Side-chain changes in a minibinder against a plant Pol polyprotein beta-barrel domain

The surface covered by the binder comprised an exposed strand, a neighbouring helix and a serine-rich loop. It belongs to the target, a rosid protein annotated as containing a beta-barrel domain like that of the retrovirus-related Pol polyprotein from transposon TNT 1-94. All structures and effects described here are unverified predictions from a structural model, not measurements.

Target sequence: MLLMAYMDMNKADREDMWFLDSGSSNHMCGMKEYFSDSDESFKDSVNLANNSSMVVIGKGNVRLQVNGIVQIITRVFYVSELKNNLLSIGQLQEIGLTILFQSGKCKVFHPKRGLIMEMKMSSNRMFILLLSLSLEHLLV

Starting 66-residue binder: EPELILYLEGDTYVFKIKDENGNTYTFKFHKDTEASEAEDRLKKKGLLPIIFKFGFHSAFFKFFFR

This is the structural model for those sequences.
Amino acid sequence: MLLMAYMDMNKADREDMWFLDSGSSNHMCGMKEYFSDSDESFKDSVNLANNSSMVVIGKGNVRLQVNGIVQIITRVFYVSELKNNLLSIGQLQEIGLTILFQSGKCKVFHPKRGLIMEMKMSSNRMFILLLSLSLEHLLV
Amino acid sequence: EPELILYLEGDTYVFKIKDENGNTYTFKFHKDTEASEAEDRLKKKGLLPIIFKFGFHSAFFKFFFR
């Protein structure tokens, strides 16, 4: 079961927001321009917490800027209907990252690079990562 | 204060938990562990409230396990 934990109703539609989701097996992104490449022949469906479904119409890699550092997020599902982007805890763990929850924060550590992501819990108890697409990629 | 550390070691999920009193617990679950079994082991130690304090739902374990 996929759970879309979206809790900040006043800021729900920001394209640069990624939510940490404990109920998703895969990262998901609704913005095609975030993908550095994609396999659009991949099709699937995902179920939402309200018993509806969305169509996965591709998968690929997403290039994001986190704290001034470009991160490549792999195996991301392209879900054009998705209003908010989702980071999967499971996929982060699968590539060897360590996830620490402490004091209303979530920190993600790379075994060689150290701390690579830090998220704060929102007023509705969701962990939100504000990411931006690299300006160089947008201007090309 | 409470802490939760999650990582994967081979085929084993490692949950390291620190409660409000500073007591630490380490749980290791093979990736094939059923979600209900993993949840029950944490429940028996009274640690589910700490997991839920970080905003996770009862479906949290189904995400990691079968």
């Amino acid at each position: 079961m996929l759970l879309m934990a979206y809790m900040d109703m006043n800021k729900a539609d920001r394209e640069d927001m990624w939510f940490l989701d404990s109920g998703s097996s895969n990262h998901m992104c609704g913005m095609k321009e975030y993908f550095s490449d994609s396999d659009e022949s991949f099709k699937d469906s995902v179920n939402l917490a309200n018993n509806s479904s969305m169509v996965v119409i591709g998968k690929g890699n997403v290039r994001l800027q986190v704290n001034g550092i470009v991160q490549i997020i792999t195996r991301v599902f392209y879900v054009s209907e998705l209003k908010n982007n989702l980071l999967s805890i499971g996929q982060l763990q699968e590539i060897g990252l360590t996830i620490l929850f402490q004091s209303g924060k979530c920190k993600v550590f790379h075994p060689k690079r150290g701390l690579i992501m830090e998220m704060k819990m929102s007023s509705n108890r969701m962990f939100i990562l504000l990411l931006s697409l690299s300006l160089e990629h947008l201007l090309v | 204060e409470p802490e939760l550390i999650l990582y994967l070691e081979g085929d084993t999920y490692v949950f390291k938990i620190k409660d409000e009193n500073g007591n630490t617990y380490t749980f290791k679950f093979h990736k094939d562990t059923e979600a209900s079994e993993a949840e029950d082991r944490l429940k028996k130690k009274g640690l589910l409230p700490i997991i839920f304090k970080f905003g996770f739902h009862s479906a949290f374990f189904k995400f990691f396990f079968r």

The binder's first strand paired with the target strand through backbone hydrogen bonds, from binder Leu4 to target Phe101 and from binder Leu6 to target Ile99. Binder Phe54 and Phe56 also met target Phe101, while Phe60, Phe63 and Phe64, in the binder's third helix, lay across the target's loop (Ser22 to Ser25) and helix (Ile89 to Gln93). Each mutant was made from, and compared with, the best design at that point, called the template.

1. Given Y7K, the binder was predicted to bind the target no differently. Tyr7, in the first strand, had rested against target Thr98. Lysine only grazed target Thr98 and Gln93, while binder Leu8 gained contact with target Glu94. The aromatic ring appeared dispensable, and the template was unchanged.

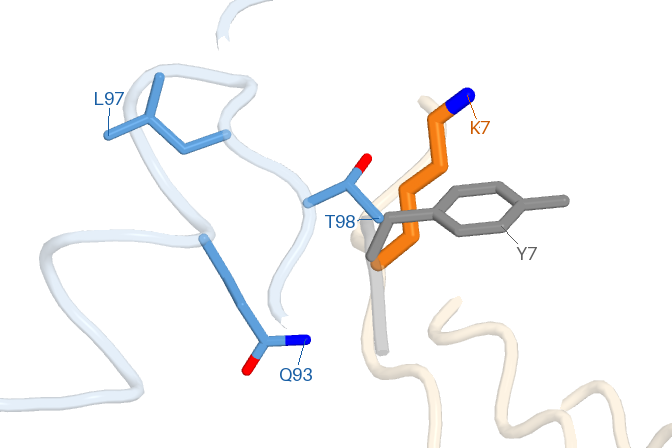
Y7K near target Gln93, Leu97 and Thr98, with the old side chain in gray, the new one in orange and target residues in blue. Dashes in these pictures mark polar contacts in a single prediction; the description keeps to bonds found in a majority of the models.

2. Y25H in the binder was expected to leave affinity for the target about the same. Neither tyrosine nor histidine made lasting contact with the target from this position in the third strand, which probably explained the indifference. The change was not kept.

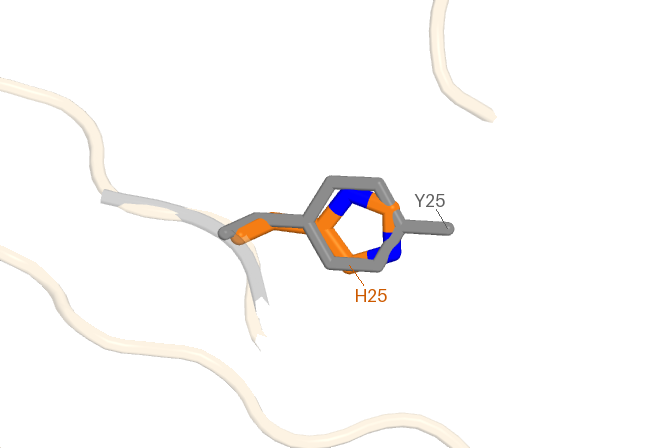
Y25H, with no target residue close enough to be drawn.

3. When E3H was introduced, predicted binding stayed about the same. Glu3, in the first strand, had touched and hydrogen-bonded to target Gln102. Histidine lost the bond but lay against target Leu100 and Gln102, and binder Glu1 also reached Gln102. The added contact may have offset the lost bond. The template retained Glu3.

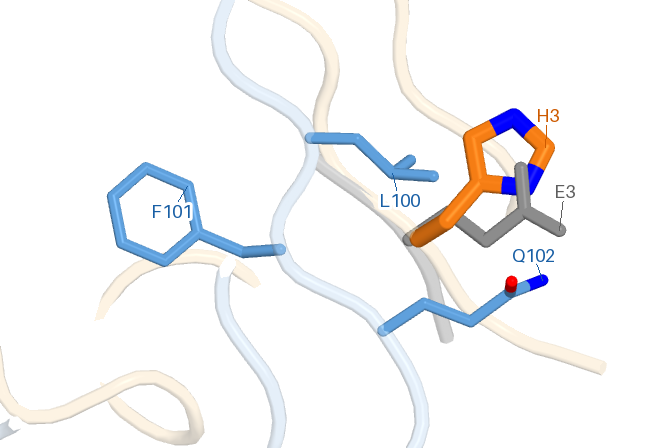
E3H beside target Leu100, Phe101 and Gln102.

4. Given L6F, the binder was predicted to bind worse. Leu6 had joined its backbone to target Ile99 and set its side chain against target Phe101. The mutant could not be placed reliably on the target, so its contacts were uncertain. A rigid ring may have been too bulky for this part of the paired strand, and Leu6 stayed.

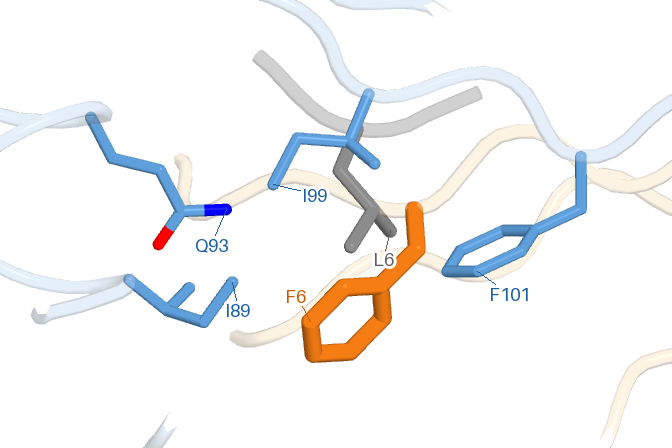
L6F with target Ile89, Gln93, Ile99 and Phe101.

5. L4I was expected to leave affinity essentially intact. Like leucine, isoleucine kept both the backbone hydrogen bond and the side-chain contact with target Phe101. This strand position evidently accepted either branching of a nonpolar side chain. With no advantage, the change was not carried forward.

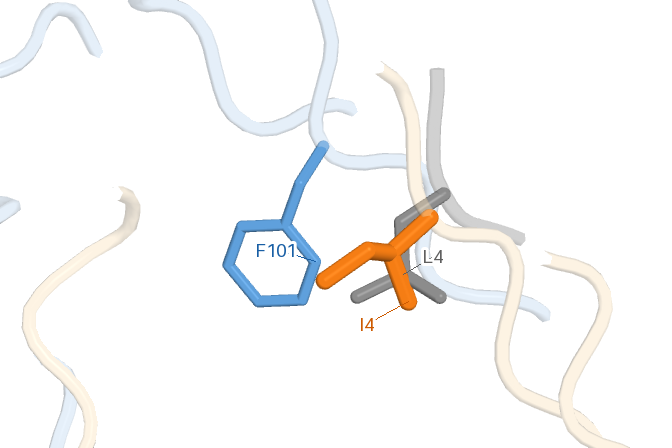
L4I next to target Phe101.

6. With F54K introduced, modelled binding weakened. Phe54, in the binder's second helix, had leaned on the ring of target Phe101, and the lysine mutant gave no dependable bound arrangement. Replacing an aromatic contact with a flexible, charged side chain probably suited this nonpolar patch poorly. The template kept Phe54.

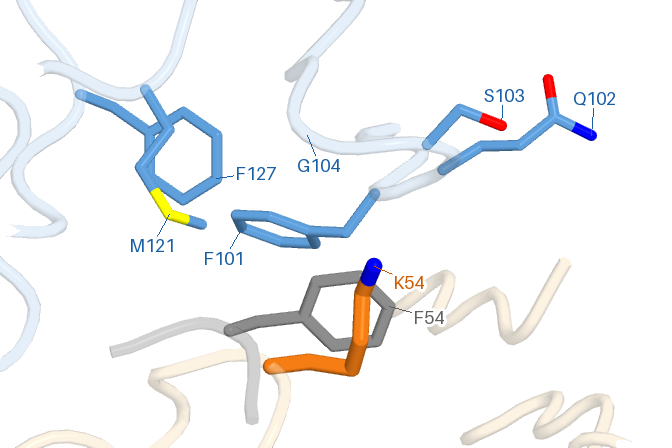
F54K, overlaid on the template's pose, with target Phe101, Gln102, Ser103, Met121 and Phe127.

7. Given F56L, the binder was predicted to bind better. From the loop before the third helix, Phe56 had touched target Ser22, Ile89 and Phe101, whereas leucine touched only Phe101. Losing contacts did not itself explain the gain, although a smaller nonpolar side chain may have fitted more comfortably between the proteins. This mutant became the template.

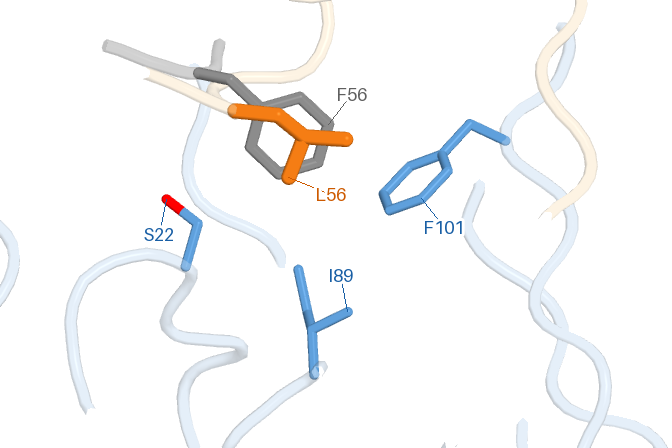
F56L among target Ser22, Ile89 and Phe101.

8. L4R was expected to lower affinity sharply. Leu4 had supplied backbone pairing and a nonpolar contact at target Phe101, and with arginine the model found no convincing complex. Since isoleucine had been tolerated, the likely difficulty was a long, charged side chain at a site suited to compact hydrocarbon. The change was discarded.

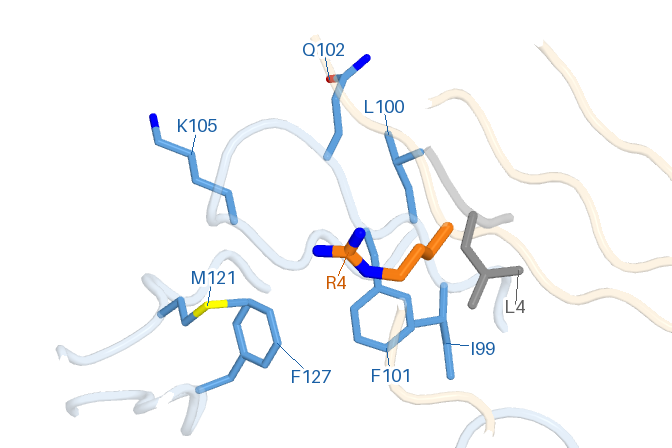
L4R, overlaid on the template's pose, with target Ile99, Leu100, Phe101, Gln102, Met121 and Phe127.

9. When L6V was introduced, predicted binding weakened. Valine preserved the backbone bond to target Ile99 but lost leucine's contact with Phe101, and the binder shifted. Binder Phe60 moved from target Ser22 to Phe101, Phe63 exchanged target Ser25 for Ser22 and Leu3, and Phe64 left target Ile89. Valine was probably too short to hold the original arrangement, and Leu6 remained.

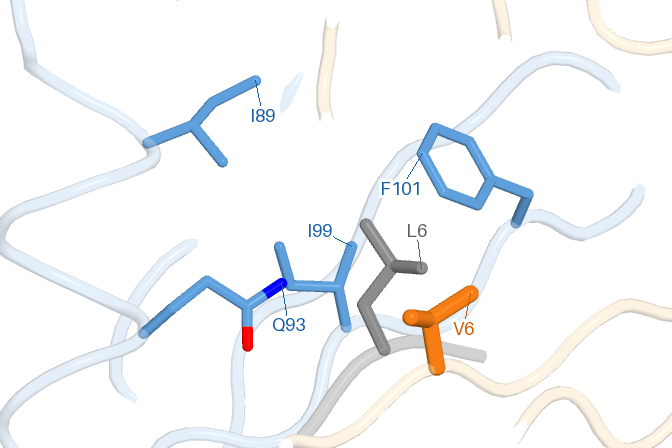
L6V with target Ile89, Gln93, Ile99 and Phe101.

10. Given F54M, the binder was predicted to bind worse. Phenylalanine had sat firmly against target Phe101, but methionine merely brushed target Phe101, Met121 and Phe127. Together with the lysine mutant, this suggested that the site favoured a broad, flat ring and that nonpolar character alone was insufficient. The template was unchanged.

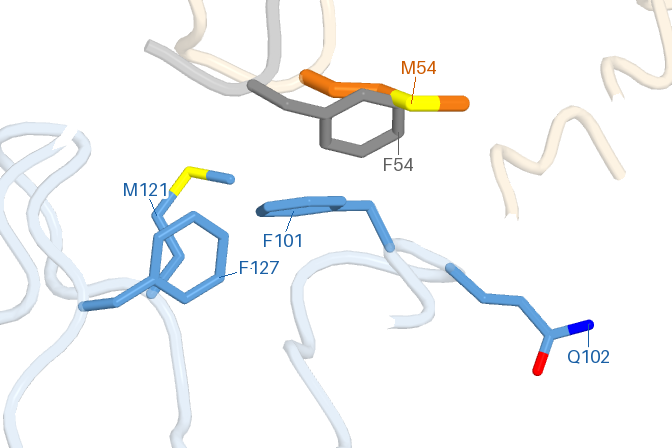
F54M near target Phe101, Gln102, Met121 and Phe127.

11. L6I was expected to lower affinity. Leucine's contacts with target Ile99 and Phe101 gave way to an uncertain placement of the whole binder. Isoleucine matches leucine in size but, like valine, branches next to the backbone, so shape seemed to matter here as well as bulk. The change was not kept.

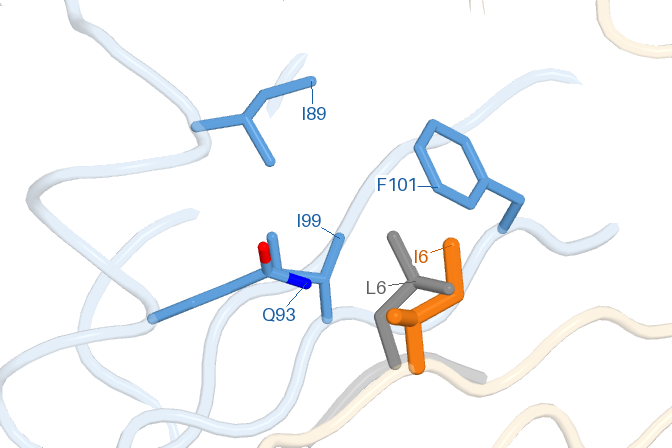
L6I with target Ile89, Gln93, Ile99 and Phe101.

12. With L56M introduced, computed binding weakened. Both leucine and methionine touched target Phe101 from the binder loop, so the contacts did not account for the difference. The compact, branched leucine may have filled the space better than a flexible chain. Leu56 stayed in the template.

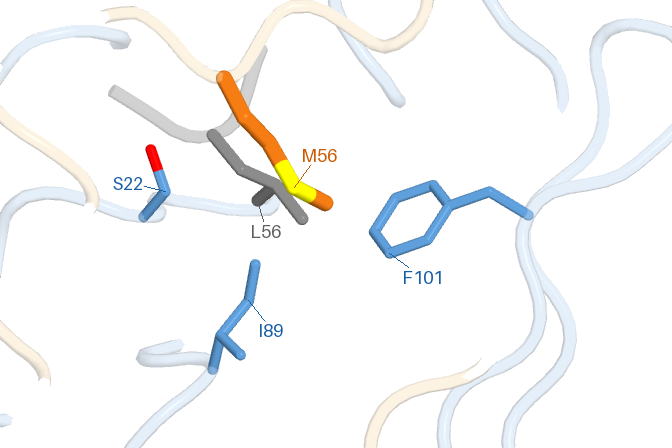
L56M among target Ser22, Ile89 and Phe101.

13. Given F63Q, the binder was predicted to bind better. In the template, Phe63 of the third helix had lain against target Ser25 and Gly90. Glutamine nestled among target Ser22, Ser24, Ile89 and Gly90, hydrogen-bonding to Ser88 and to the backbone of Ser22, Ile89 and Gly90. Binder Glu3 also gained contact with target Leu100, and Phe54 with target Gln102. An amide can donate and accept hydrogen bonds, which probably suited this polar junction of loop and helix better than a ring. The mutant became the template.

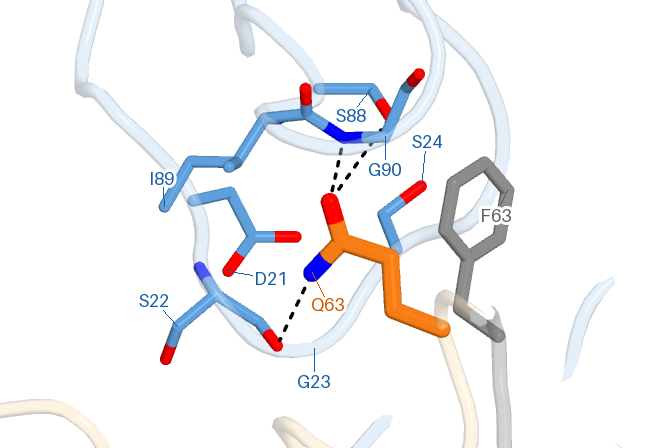
F63Q with target Asp21, Ser22, Gly23, Ser24, Ser88, Ile89 and Gly90.

14. Y7K, made on this newer template, was expected to leave affinity about the same. Lysine took over tyrosine's contact with target Thr98. Elsewhere, binder Leu6 gained contact with target Phe101, Gln63 bonded to the backbone of target Ser24, and Glu3 lost target Leu100. The hydrocarbon stem of lysine apparently served as well as the ring, and Tyr7 was retained.

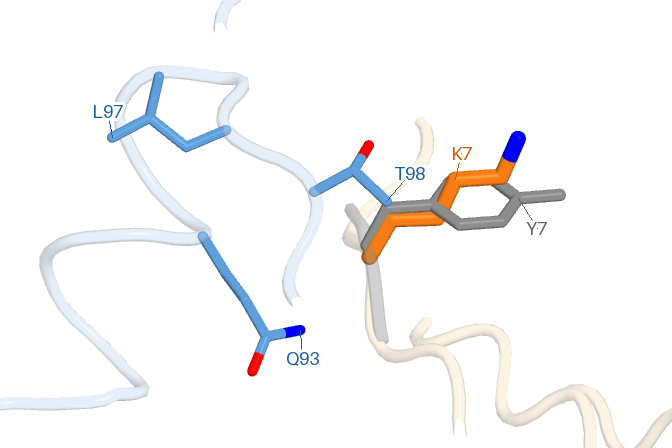
Y7K near target Gln93, Leu97 and Thr98.

15. When F60V was introduced, predicted binding weakened. Phe60, in the third helix, had spanned target Ser22 and Ile89, but valine reached only Ser22. Binder Gln63 lost its hydrogen bonds to target Ser88 and the Ile89 backbone, and Phe54 lost contact with target Gln102. The large ring may have helped to seat the helix for those interactions, and it was kept.

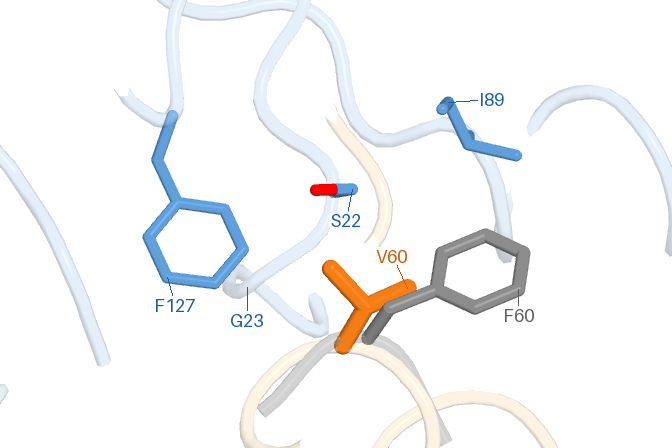
F60V with target Ser22, Gly23, Ile89 and Phe127.

16. Given F64Q, the binder was predicted to bind far better. Phe64, near the end of the third helix, had covered target Ile89, Gly90 and Gln93, whereas glutamine formed a hydrogen bond with Gln93. Binder Gln63 gained contact with target Gly23 and Ser25 but lost its bond to the Ser22 backbone. Leu6 gained contact with target Phe101, while Glu3 lost target Leu100 and Phe54 lost target Gln102. Giving the Gln93 amide a polar partner plausibly contributed to the gain. This mutant became the template.

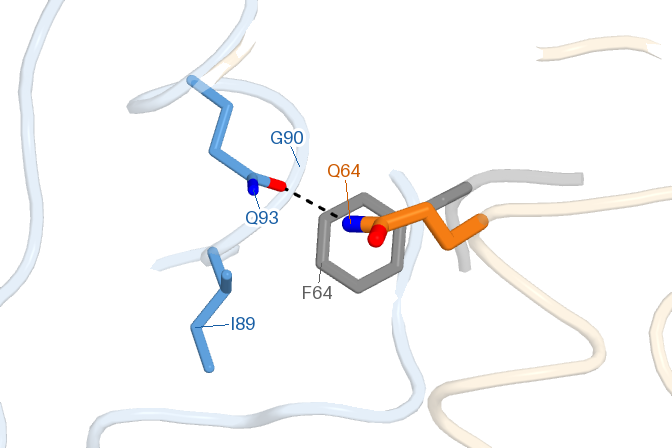
F64Q beside target Ile89, Gly90 and Gln93.

17. L6F, made on the current template, was expected to lower affinity greatly. The backbone bond to target Ile99 survived, but the ring met target Ile89 and Gln93 instead of leucine's partner, Phe101. Binder Gln64 lost its hydrogen bond to Gln93, suggesting that the ring had intruded on that pairing. The change was discarded.

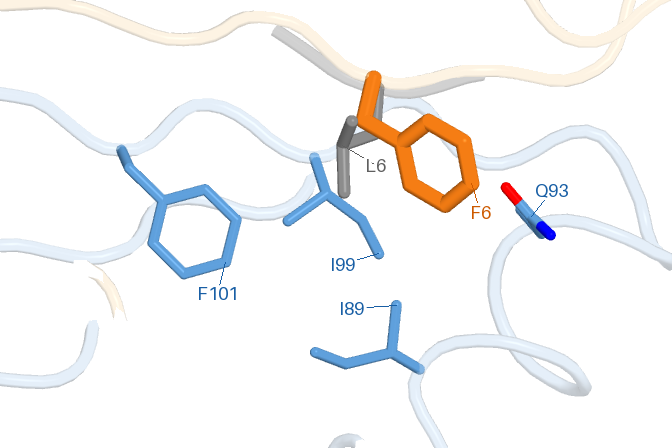
L6F with target Ile89, Gln93, Ile99 and Phe101.

18. With L56E introduced, modelled binding weakened markedly. Leu56 had rested against target Phe101, and the glutamate mutant had no trustworthy position on the target. Burying a carboxylate beside a nonpolar ring would probably carry a high cost in lost hydration. The template kept Leu56.

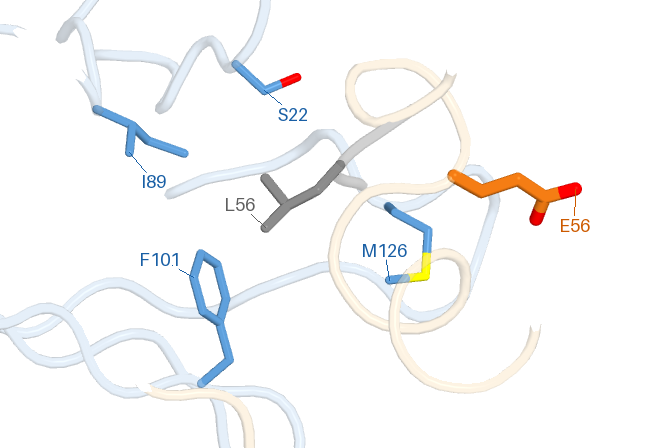
L56E, overlaid on the template's pose, with target Ser22, Ile89, Phe101 and Met126.

The best design overall was that of mutant 16, which carried F56L, F63Q and F64Q. Its interface was modelled with confidence, and it was predicted to bind far better than the starting binder.

Final sequence: EPELILYLEGDTYVFKIKDENGNTYTFKFHKDTEASEAEDRLKKKGLLPIIFKFGLHSAFFKQQFR

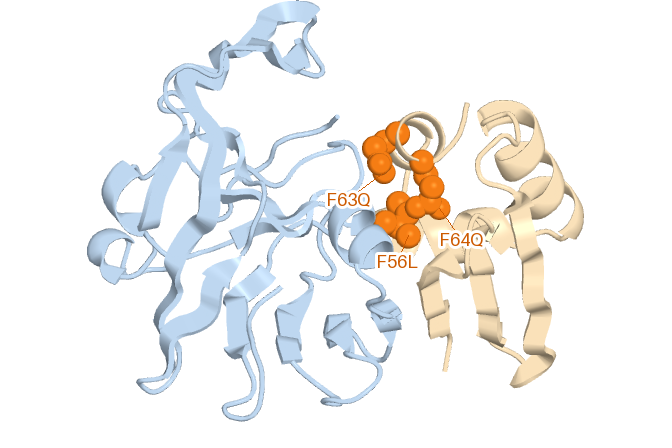
The final complex, with the target in pale blue, the binder in pale orange and side chains differing from the start as orange spheres.

For this target, the predictions favoured a binder strand paired with target Ile99 and Phe101, and closely fitted nonpolar side chains around the Phe101 ring. These were leucine or isoleucine at binder position 4, leucine at 6 and 56, and phenylalanine at 54. Phenylalanine was also preferred to valine at 60, beside target Ser22. Binder positions 3, 7 and 25 tolerated the changes tried.

At the target's loop and helix, the predictions favoured glutamine over phenylalanine at binder positions 63 and 64. In the final model, Gln64 hydrogen-bonded to target Gln93, and Gln63 lay along target Gly23, Ser24 and Ser25, although its earlier hydrogen bonds were no longer evident. The changes to avoid, by these predictions, were charged residues at 4, 54 or 56, methionine at 54 or 56, and a ring or a side chain branched next to the backbone at 6.